# Mutating a minibinder against a cupin domain protein

The target was the quercetin 2,3-dioxygenase C-terminal cupin domain-containing protein from Actinomycetes.

Target sequence: MPDEAGITPGYEQLEIDHELLAGGLVPVASGMPDYADHSAIRIKNKYAAMHVARLQPGQAPITLPDAPFLHVFVARGEASMEGVGILAEGDAVRLSGGGGQQMTTGAGAEIIVWEMHATIAG

Starting binder sequence: DEDFRFPLRYTPEELEAMAADGPYIGLGSSDRYAVALLVERHDDSLTVTVIALDRETGRVTAFQYDLPLER

Folding the sequences together gives this model.
Amino acid sequence: MPDEAGITPGYEQLEIDHELLAGGLVPVASGMPDYADHSAIRIKNKYAAMHVARLQPGQAPITLPDAPFLHVFVARGEASMEGVGILAEGDAVRLSGGGGQQMTTGAGAEIIVWEMHATIAG
Amino acid sequence: DEDFRFPLRYTPEELEAMAADGPYIGLGSSDRYAVALLVERHDDSLTVTVIALDRETGRVTAFQYDLPLER
């Protein structure tokens, strides 16, 4: 029952299968004002956006978002990142100091990219 | 399936520890799902966001909820 003890989870869904065919980054969740006009799911965090890309063999490089902090995860396949090298399935990289790095793939990859424009220091 | 359900089995205390020094981002995948967990700490609560991509259908689902913290 969703009415227990004042905890009520929110559910939202988004279909991105057509957008993934293009091979670029697809914003899927964000609370940033910059993404308010996108179809991305709205979340409470105002400084972050989550992107997904399905990189195809032979496609042109993609460019990572221009952000001070990036968190990149290879969910399937392998990808090469400018300045970092080859990332295998399951690898993650956290970058600070700016964005704009290019990524490529040889055999195809699925990646998740978080861009973050501020940290919440503890 | 186990990786997809992993964030949902943490206690509030474990989630608080994960986000002790700032927002925590956890990422994982299985044959069918790619999953992200975002945990943020506030003064009296945590905000937990779980985002799952169903890789077979291209459907993204997000769960978002607040957990009160005990003092």

All structures and binding effects described here were predicted by computation, and none was measured at the bench.

Round 1. Mutating the binder's Leu8 to Phe strengthened the modelled interaction, and Phe8 was kept. Neither side chain made steady contact with the target from this loop, and elsewhere the binder's Leu53 lost touch with target Val52. The contacts did not explain the gain.

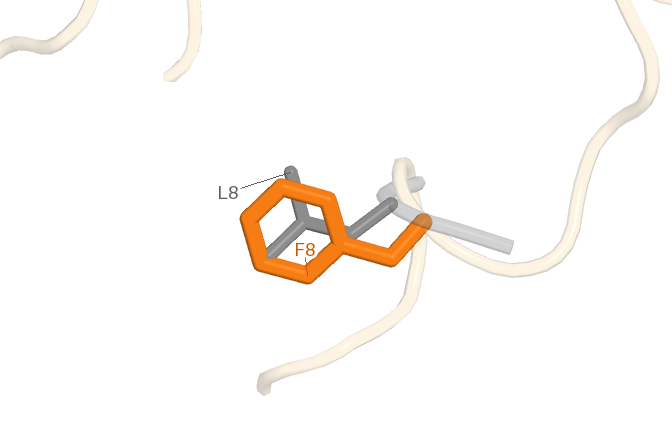
Leu8 to Phe, with the old side chain in gray and the new in orange; target residues, blue in these close-ups, are too distant to appear here. Here and below, any dashes link polar atoms that lie close in one sampled model; the description keeps to bonds found in a majority of the models.

Round 2. With Ser29 changed to Gly, the modelled interaction became much weaker, so the serine stayed. From the binder's first strand, it had rested against target Phe73 and Ala75 and hydrogen-bonded to the Ala75 backbone. Glycine held none of these contacts. Losing the hydroxyl probably mattered, and glycine's flexibility may also have loosened the strand.

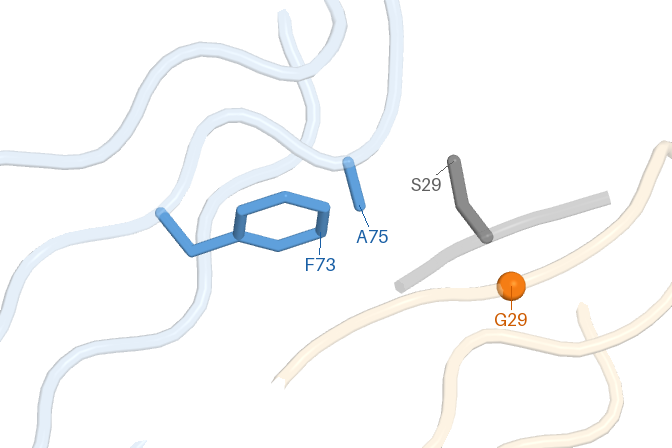
Ser29 to Gly, beside target Phe73 and Ala75.

Round 3. Gly28 to Ala left the modelled interaction essentially unchanged and was not adopted. Both residues only grazed target Phe73, so the added methyl group apparently found little to do.

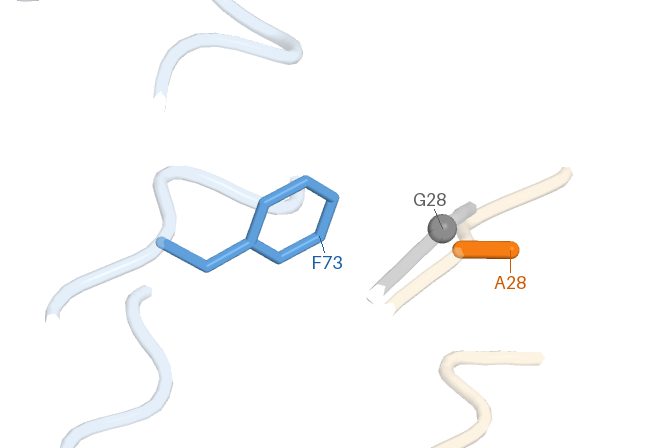
Gly28 to Ala, near target Phe73.

Round 4. Leu38 to Ile, Leu53 to Lys and Ala62 to Gly together weakened the modelled interaction sharply and were discarded. Ile38 still met target Trp114 but no longer Asn45, and Gly62 lost alanine's contact with target Ile41. Lys53 gave up a nonpolar contact with target Ile16 for a salt bridge to Glu110, placing its charge near the target's positive Arg54. Meanwhile, the binder's Arg55 lost its own bridge to Glu110, and Ser29 let go of target Ala75. No single mutation could be blamed.

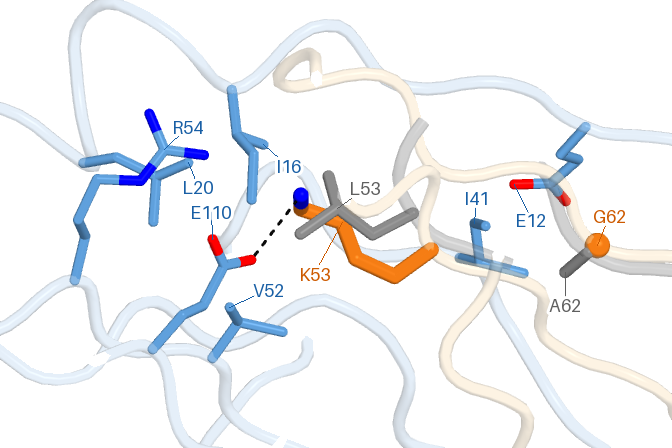
Leu53 to Lys and Ala62 to Gly, with target residues including Ile16, Ile41, Arg54 and Glu110.

Round 5. Combining Gly28 to Tyr, Arg55 to Thr and Gln64 to Ala gave a weaker modelled interaction, and none was retained. Even tyrosine only brushed target Phe73. Thr55 replaced a like-charge encounter with target Arg76 with a hydrogen bond, but lacked the salt bridge to Glu110. Ala64 kept the backbone pairing with target Gly10 while losing contact with Ile43 and the hydrogen bond to the Lys44 backbone. The cost could have come from any of these changes.

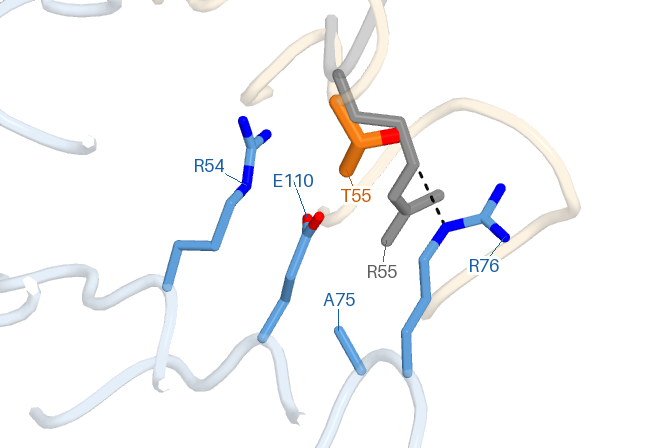
Arg55 to Thr, among target Arg54, Ala75, Arg76 and Glu110.

Round 6. Ile25 to Asn, Ser29 to Lys and Leu53 to Ile made the modelled interaction weaker, and the set was dropped. Ile25 had lain against target His71, Trp114 and Met116; asparagine stayed there, hydrogen-bonding to His71 but offering less nonpolar surface. Lys29 formed a salt bridge with target Glu89 but lost the bond to Ala75. Ile53 traded target Ile16 for Met50, Val52 and Ile112. The new polar contacts apparently did not repay the combined losses.

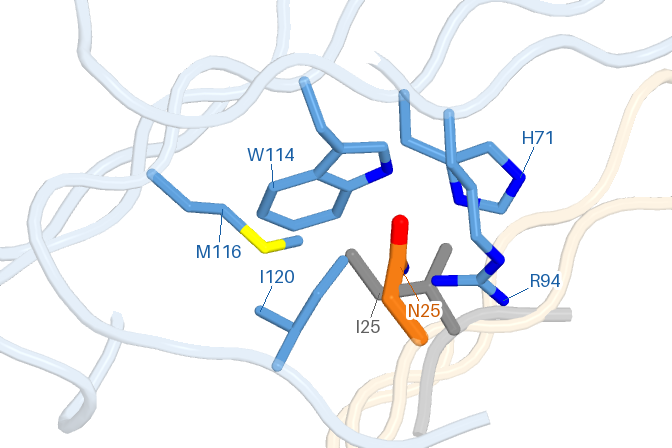
Ile25 to Asn, with target His71, Arg94, Trp114, Met116 and Ile120.

Round 7. When Arg59 was changed to Gln, the modelled interaction weakened, so arginine remained. On the binder's fourth strand, it had leaned against target Gln13 and formed a salt bridge with Glu15. Glutamine hydrogen-bonded to Glu15 but lost both the charge pairing and the Gln13 contact. Either loss, or both, could account for the result.

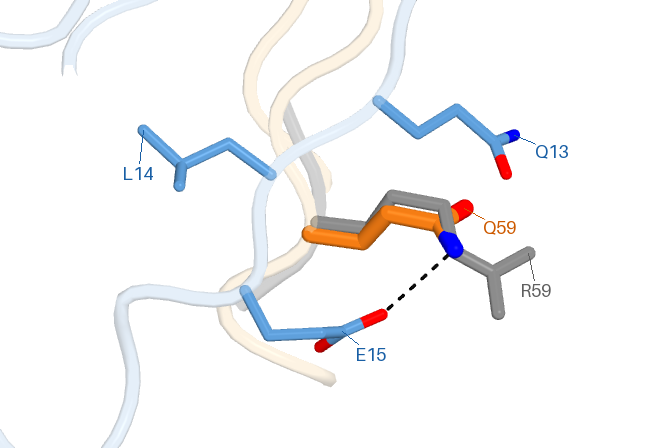
Arg59 to Gln, alongside target Gln13, Leu14 and Glu15.

Round 8. Ser29 to Val, Gly58 to Asn and Ala62 to Ser were tried together and rejected, as the modelled interaction got weaker. Val29 still touched target Phe73 and Ala75, but had no hydroxyl to bond with the Ala75 backbone. Asn58 added hydrogen bonds to target Asp17 and Arg54, and Ser62 preserved alanine's contacts. Given round 2, position 29 was a plausible culprit, although this combination did not isolate it.

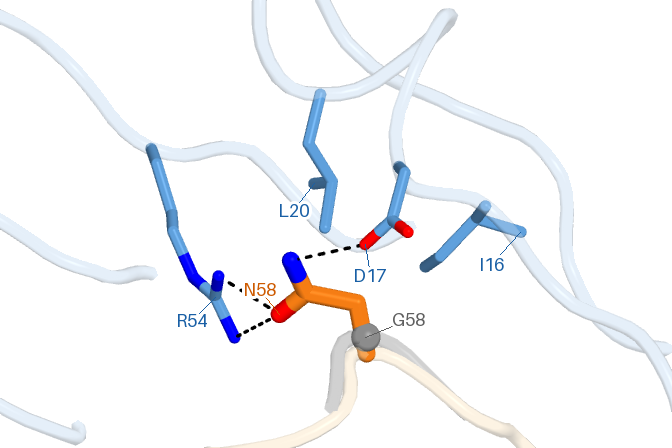
Gly58 to Asn, with target Ile16, Asp17, Leu20 and Arg54.

Round 9. Leu27 to Asp made no appreciable difference to the modelled interaction, and leucine stayed for now. It had nestled among target His71, Phe73 and Ile112. Aspartate lost Ile112, kept Phe73 and hydrogen-bonded to His71. Histidine can donate a hydrogen bond to a carboxylate, which may have offset the lost nonpolar contact.

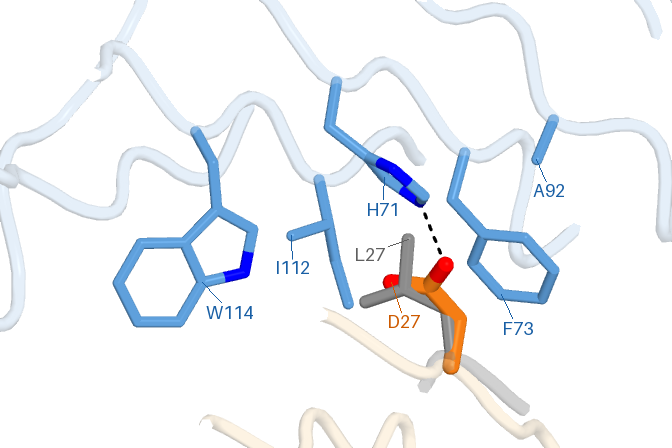
Leu27 to Asp, with target residues including His71, Phe73 and Ile112.

Round 10. Leu27 to Asp, now joined by Thr49 to Asp and Gly58 to Ser, produced a stronger modelled interaction, and all three entered the best design so far. Asp27 again bonded to target His71, and Asp49 made fuller contact with target Ile43 than threonine had. Ser58 kept the backbone pairing with target Ile16 while adding contact with Asp17 and a hydrogen bond to Arg54. Since Asp27 alone had been neutral, the gain probably involved one or both of the other mutations.

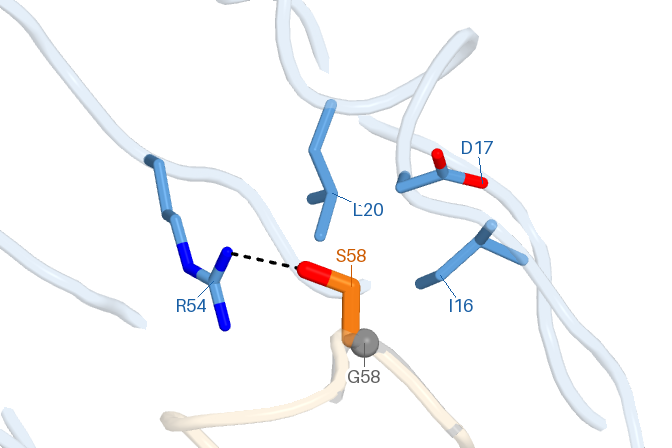
Gly58 to Ser, with target Ile16, Asp17, Leu20 and Arg54.

Round 11. After Leu53 to Ala, Arg59 to Val and Phe63 to His, the modelled interaction was about as strong as before, and the mutations were not kept. Ala53 withdrew from target Ile16 and Val52, while His63 lay against target Pro9 and Tyr11 as phenylalanine had. Val59 lost the salt bridge to target Glu15 but, unlike the glutamine of round 7, still touched Gln13. The bridge therefore seemed dispensable in this setting, though the mutations may have compensated for one another.

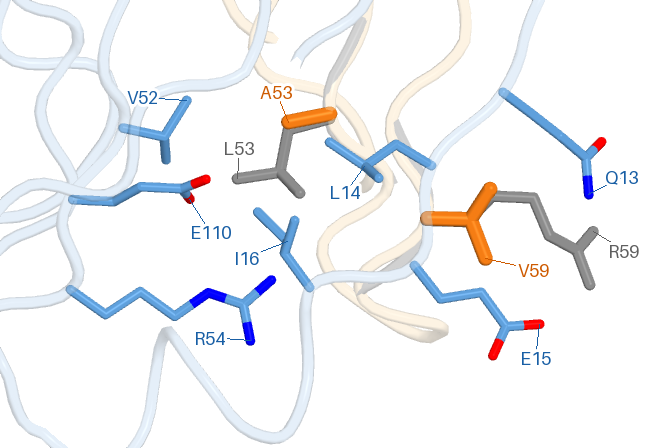
Arg59 to Val and Leu53 to Ala, with target residues including Gln13, Glu15, Ile16 and Val52.

Round 12. Val60 to Thr, Ala62 to Met and Tyr65 to Gln left the modelled interaction far weaker and were abandoned. All lay on the binder's fourth strand, which paired edge to edge with a target strand. Position 60 switched its backbone partner from target Leu14 to Gln13 and lost Ile16, while position 62 moved from Glu12 to Gly10 and Tyr11. Gln65 lost tyrosine's contact with target Pro9. This suggested that the strands had slipped out of register, perhaps because methionine was too bulky, though the cause was not isolated.

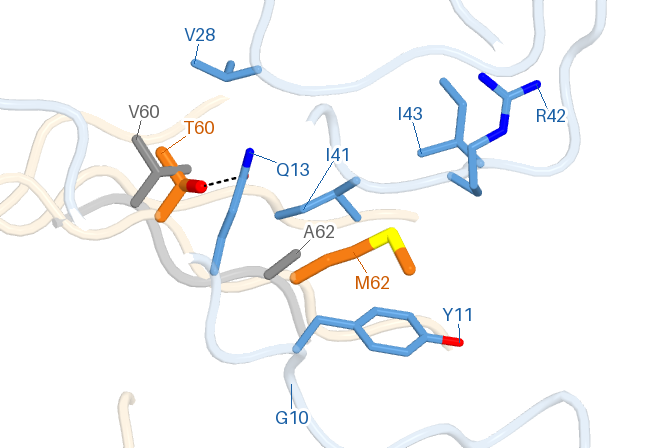
Val60 to Thr and Ala62 to Met, with target residues including Gly10, Tyr11, Gln13, Val28 and Ile41.

Round 13. Gln64 to Glu neither strengthened nor weakened the modelled interaction noticeably, so glutamine stayed. The backbone pairing with target Gly10 survived, while a hydrogen bond moved from the target's Arg42 backbone to that of Lys44. Glutamate also touched target Ile43 and Lys44. These similarly shaped side chains seemed to exchange contacts of comparable value.

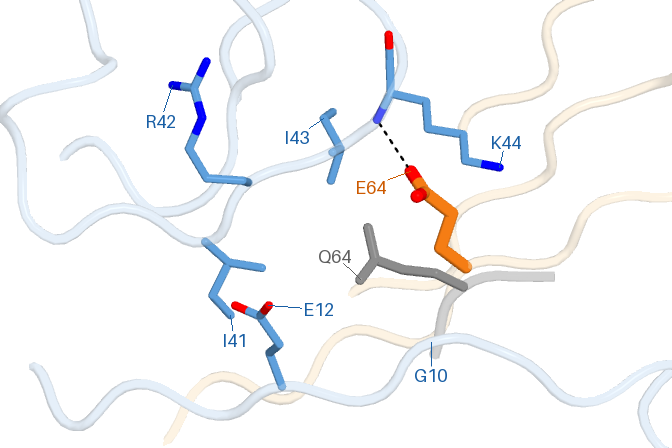
Gln64 to Glu, with target residues including Gly10, Arg42, Ile43 and Lys44.

Round 14. Replacing Arg55 with His kept the modelled interaction at roughly the same strength, and the mutation was set aside. In this binder loop, arginine had formed a salt bridge with target Glu110 but sat close to the like-charged Arg76. Histidine hydrogen-bonded to both. Relief from repulsion may have balanced the lost bridge.

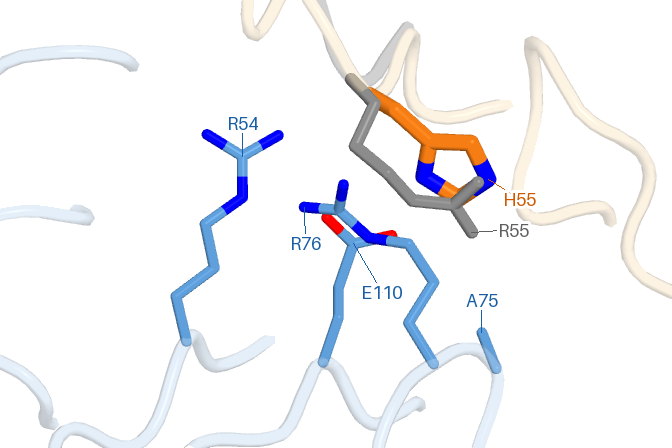
Arg55 to His, among target Arg54, Ala75, Arg76 and Glu110.

Round 15. Val35 to Tyr made the modelled interaction stronger and was carried forward. Both residues, on the binder's second strand, only skimmed target Ile112. The new contacts appeared elsewhere: the binder's Phe6 and Leu15 met target Met1 and Pro2, respectively, and Phe8 paired its backbone with Met1. Tyrosine may have acted indirectly, helping the binder hold the target's N-terminus, but its own contacts did not explain the gain.

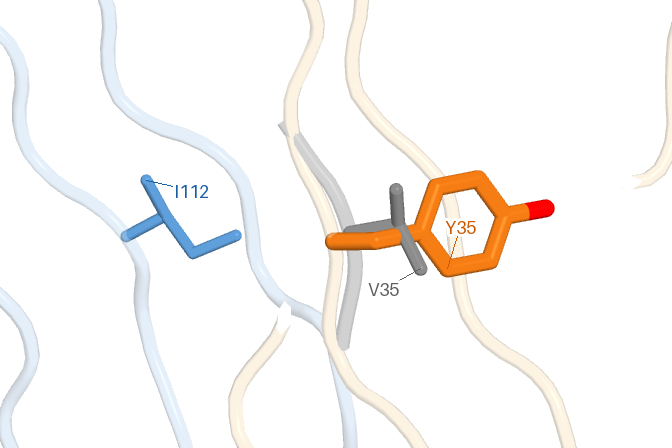
Val35 to Tyr, near target Ile112.

Round 16. With Leu38 mutated to Lys, the modelled interaction weakened greatly, and leucine was retained. Leucine had rested on target Trp114. Lysine still reached that ring and also touched Asn45, but found no salt bridge, and the contacts gained in round 15 disappeared. Placing an unpaired charge on a largely nonpolar surface was probably costly.

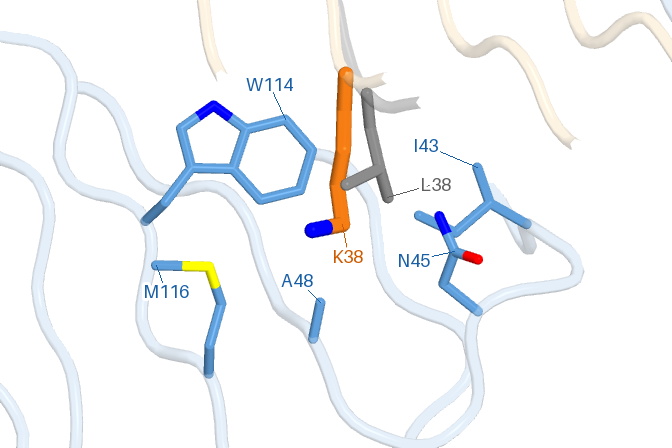
Leu38 to Lys, with target residues including Asn45, Trp114 and Met116.

Round 17. Phe8 to Arg had no clear effect on the modelled interaction, so Phe8 remained. Arginine kept the backbone hydrogen bonding to target Met1, and the binder's Tyr10 gained backbone bonds to target Met1 and Asp3. Such bonds need no particular side chain, which may explain the tolerance, although it left the gain over leucine in round 1 unexplained.

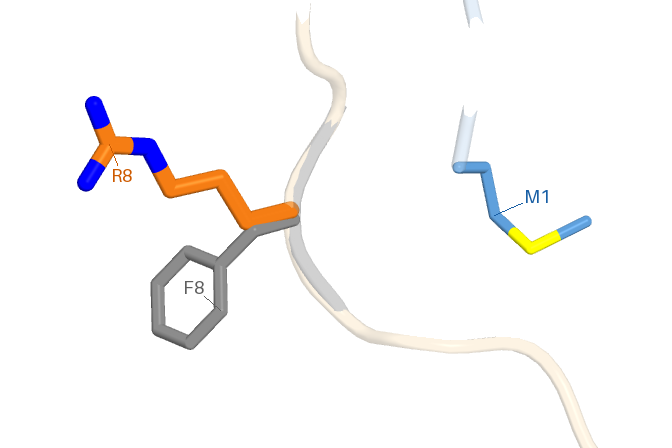
Phe8 to Arg, beside target Met1.

Round 18. Ile25 to Ser, Ala34 to Ser and Gln64 to Glu weakened the modelled interaction and were not adopted. Ser25 hydrogen-bonded to target His71 and Arg94 but lost Met116 and Ile120. Ser34 bonded to target Glu110, Glu64 behaved as in round 13, and the contacts gained in round 15 were lost. Glu64 had been neutral alone, so suspicion fell on the serines. As in round 6, a polar residue at position 25 accompanied a decline.

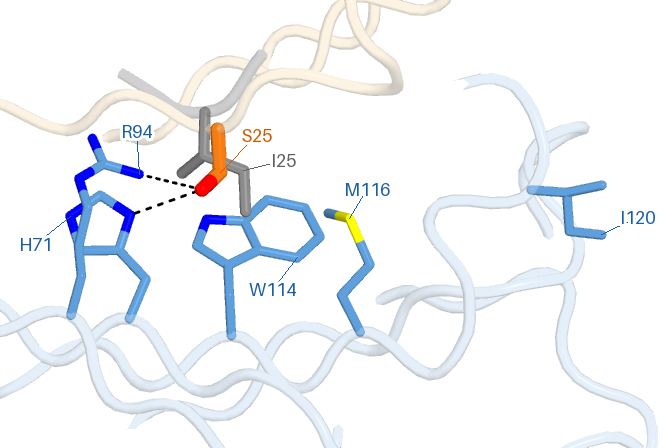
Ile25 to Ser, with target His71, Arg94, Trp114, Met116 and Ile120.

Round 19. Ser29 to Glu yielded a weaker modelled interaction, and serine was kept. Glutamate still touched target Phe73 and Ala75, but brought a negative charge close to target Glu89. Like every other replacement tried here, it lost the hydrogen bond to the Ala75 backbone, making that bond the likeliest common explanation.

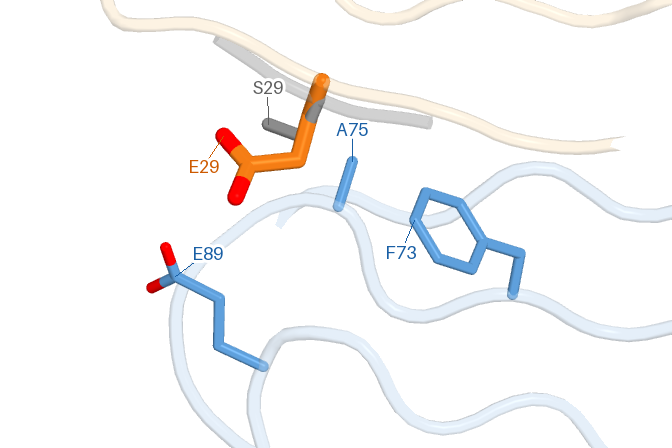
Ser29 to Glu, with target Phe73, Ala75 and Glu89.

The best design overall came from round 15 and carried Leu8 to Phe, Leu27 to Asp, Val35 to Tyr, Thr49 to Asp and Gly58 to Ser. Its modelled interaction was much stronger than the starting design's, and its interface was predicted with confidence.

Final binder sequence: DEDFRFPFRYTPEELEAMAADGPYIGDGSSDRYAYALLVERHDDSLTVDVIALDRETSRVTAFQYDLPLER

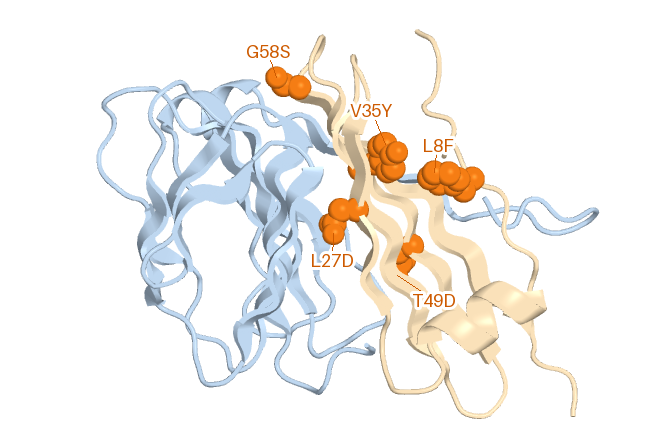
The final complex, with the target in pale blue, the binder in pale orange and side chains that differ from the start as orange spheres.

For this target, the predictions favored a binder strand paired in register with the target's Gly10 to Ile16 segment, through binder positions 58, 60, 62 and 64. The preferred design had nonpolar Val60 against target Ile16 and Val28, small Ala62 against Ile41, and Ser58 bonded to Arg54, though these were only tested in combinations. At binder position 59, facing target Gln13 and Glu15, arginine did better than glutamine.

The predictions also favored nonpolar cover for target Trp114, supplied by the binder's Ile25, Ala36, Leu38 and Ile51, and a serine at position 29 bonded to the target's Ala75 backbone. Phe8 and Tyr35 helped for less certain reasons. Binder positions 27, 55 and 64 tolerated alternatives that could hydrogen-bond. The changes to avoid were replacing Ser29, putting lysine at position 38 and, on the weaker evidence of combined mutations, making position 25 polar or shifting the strand pairing.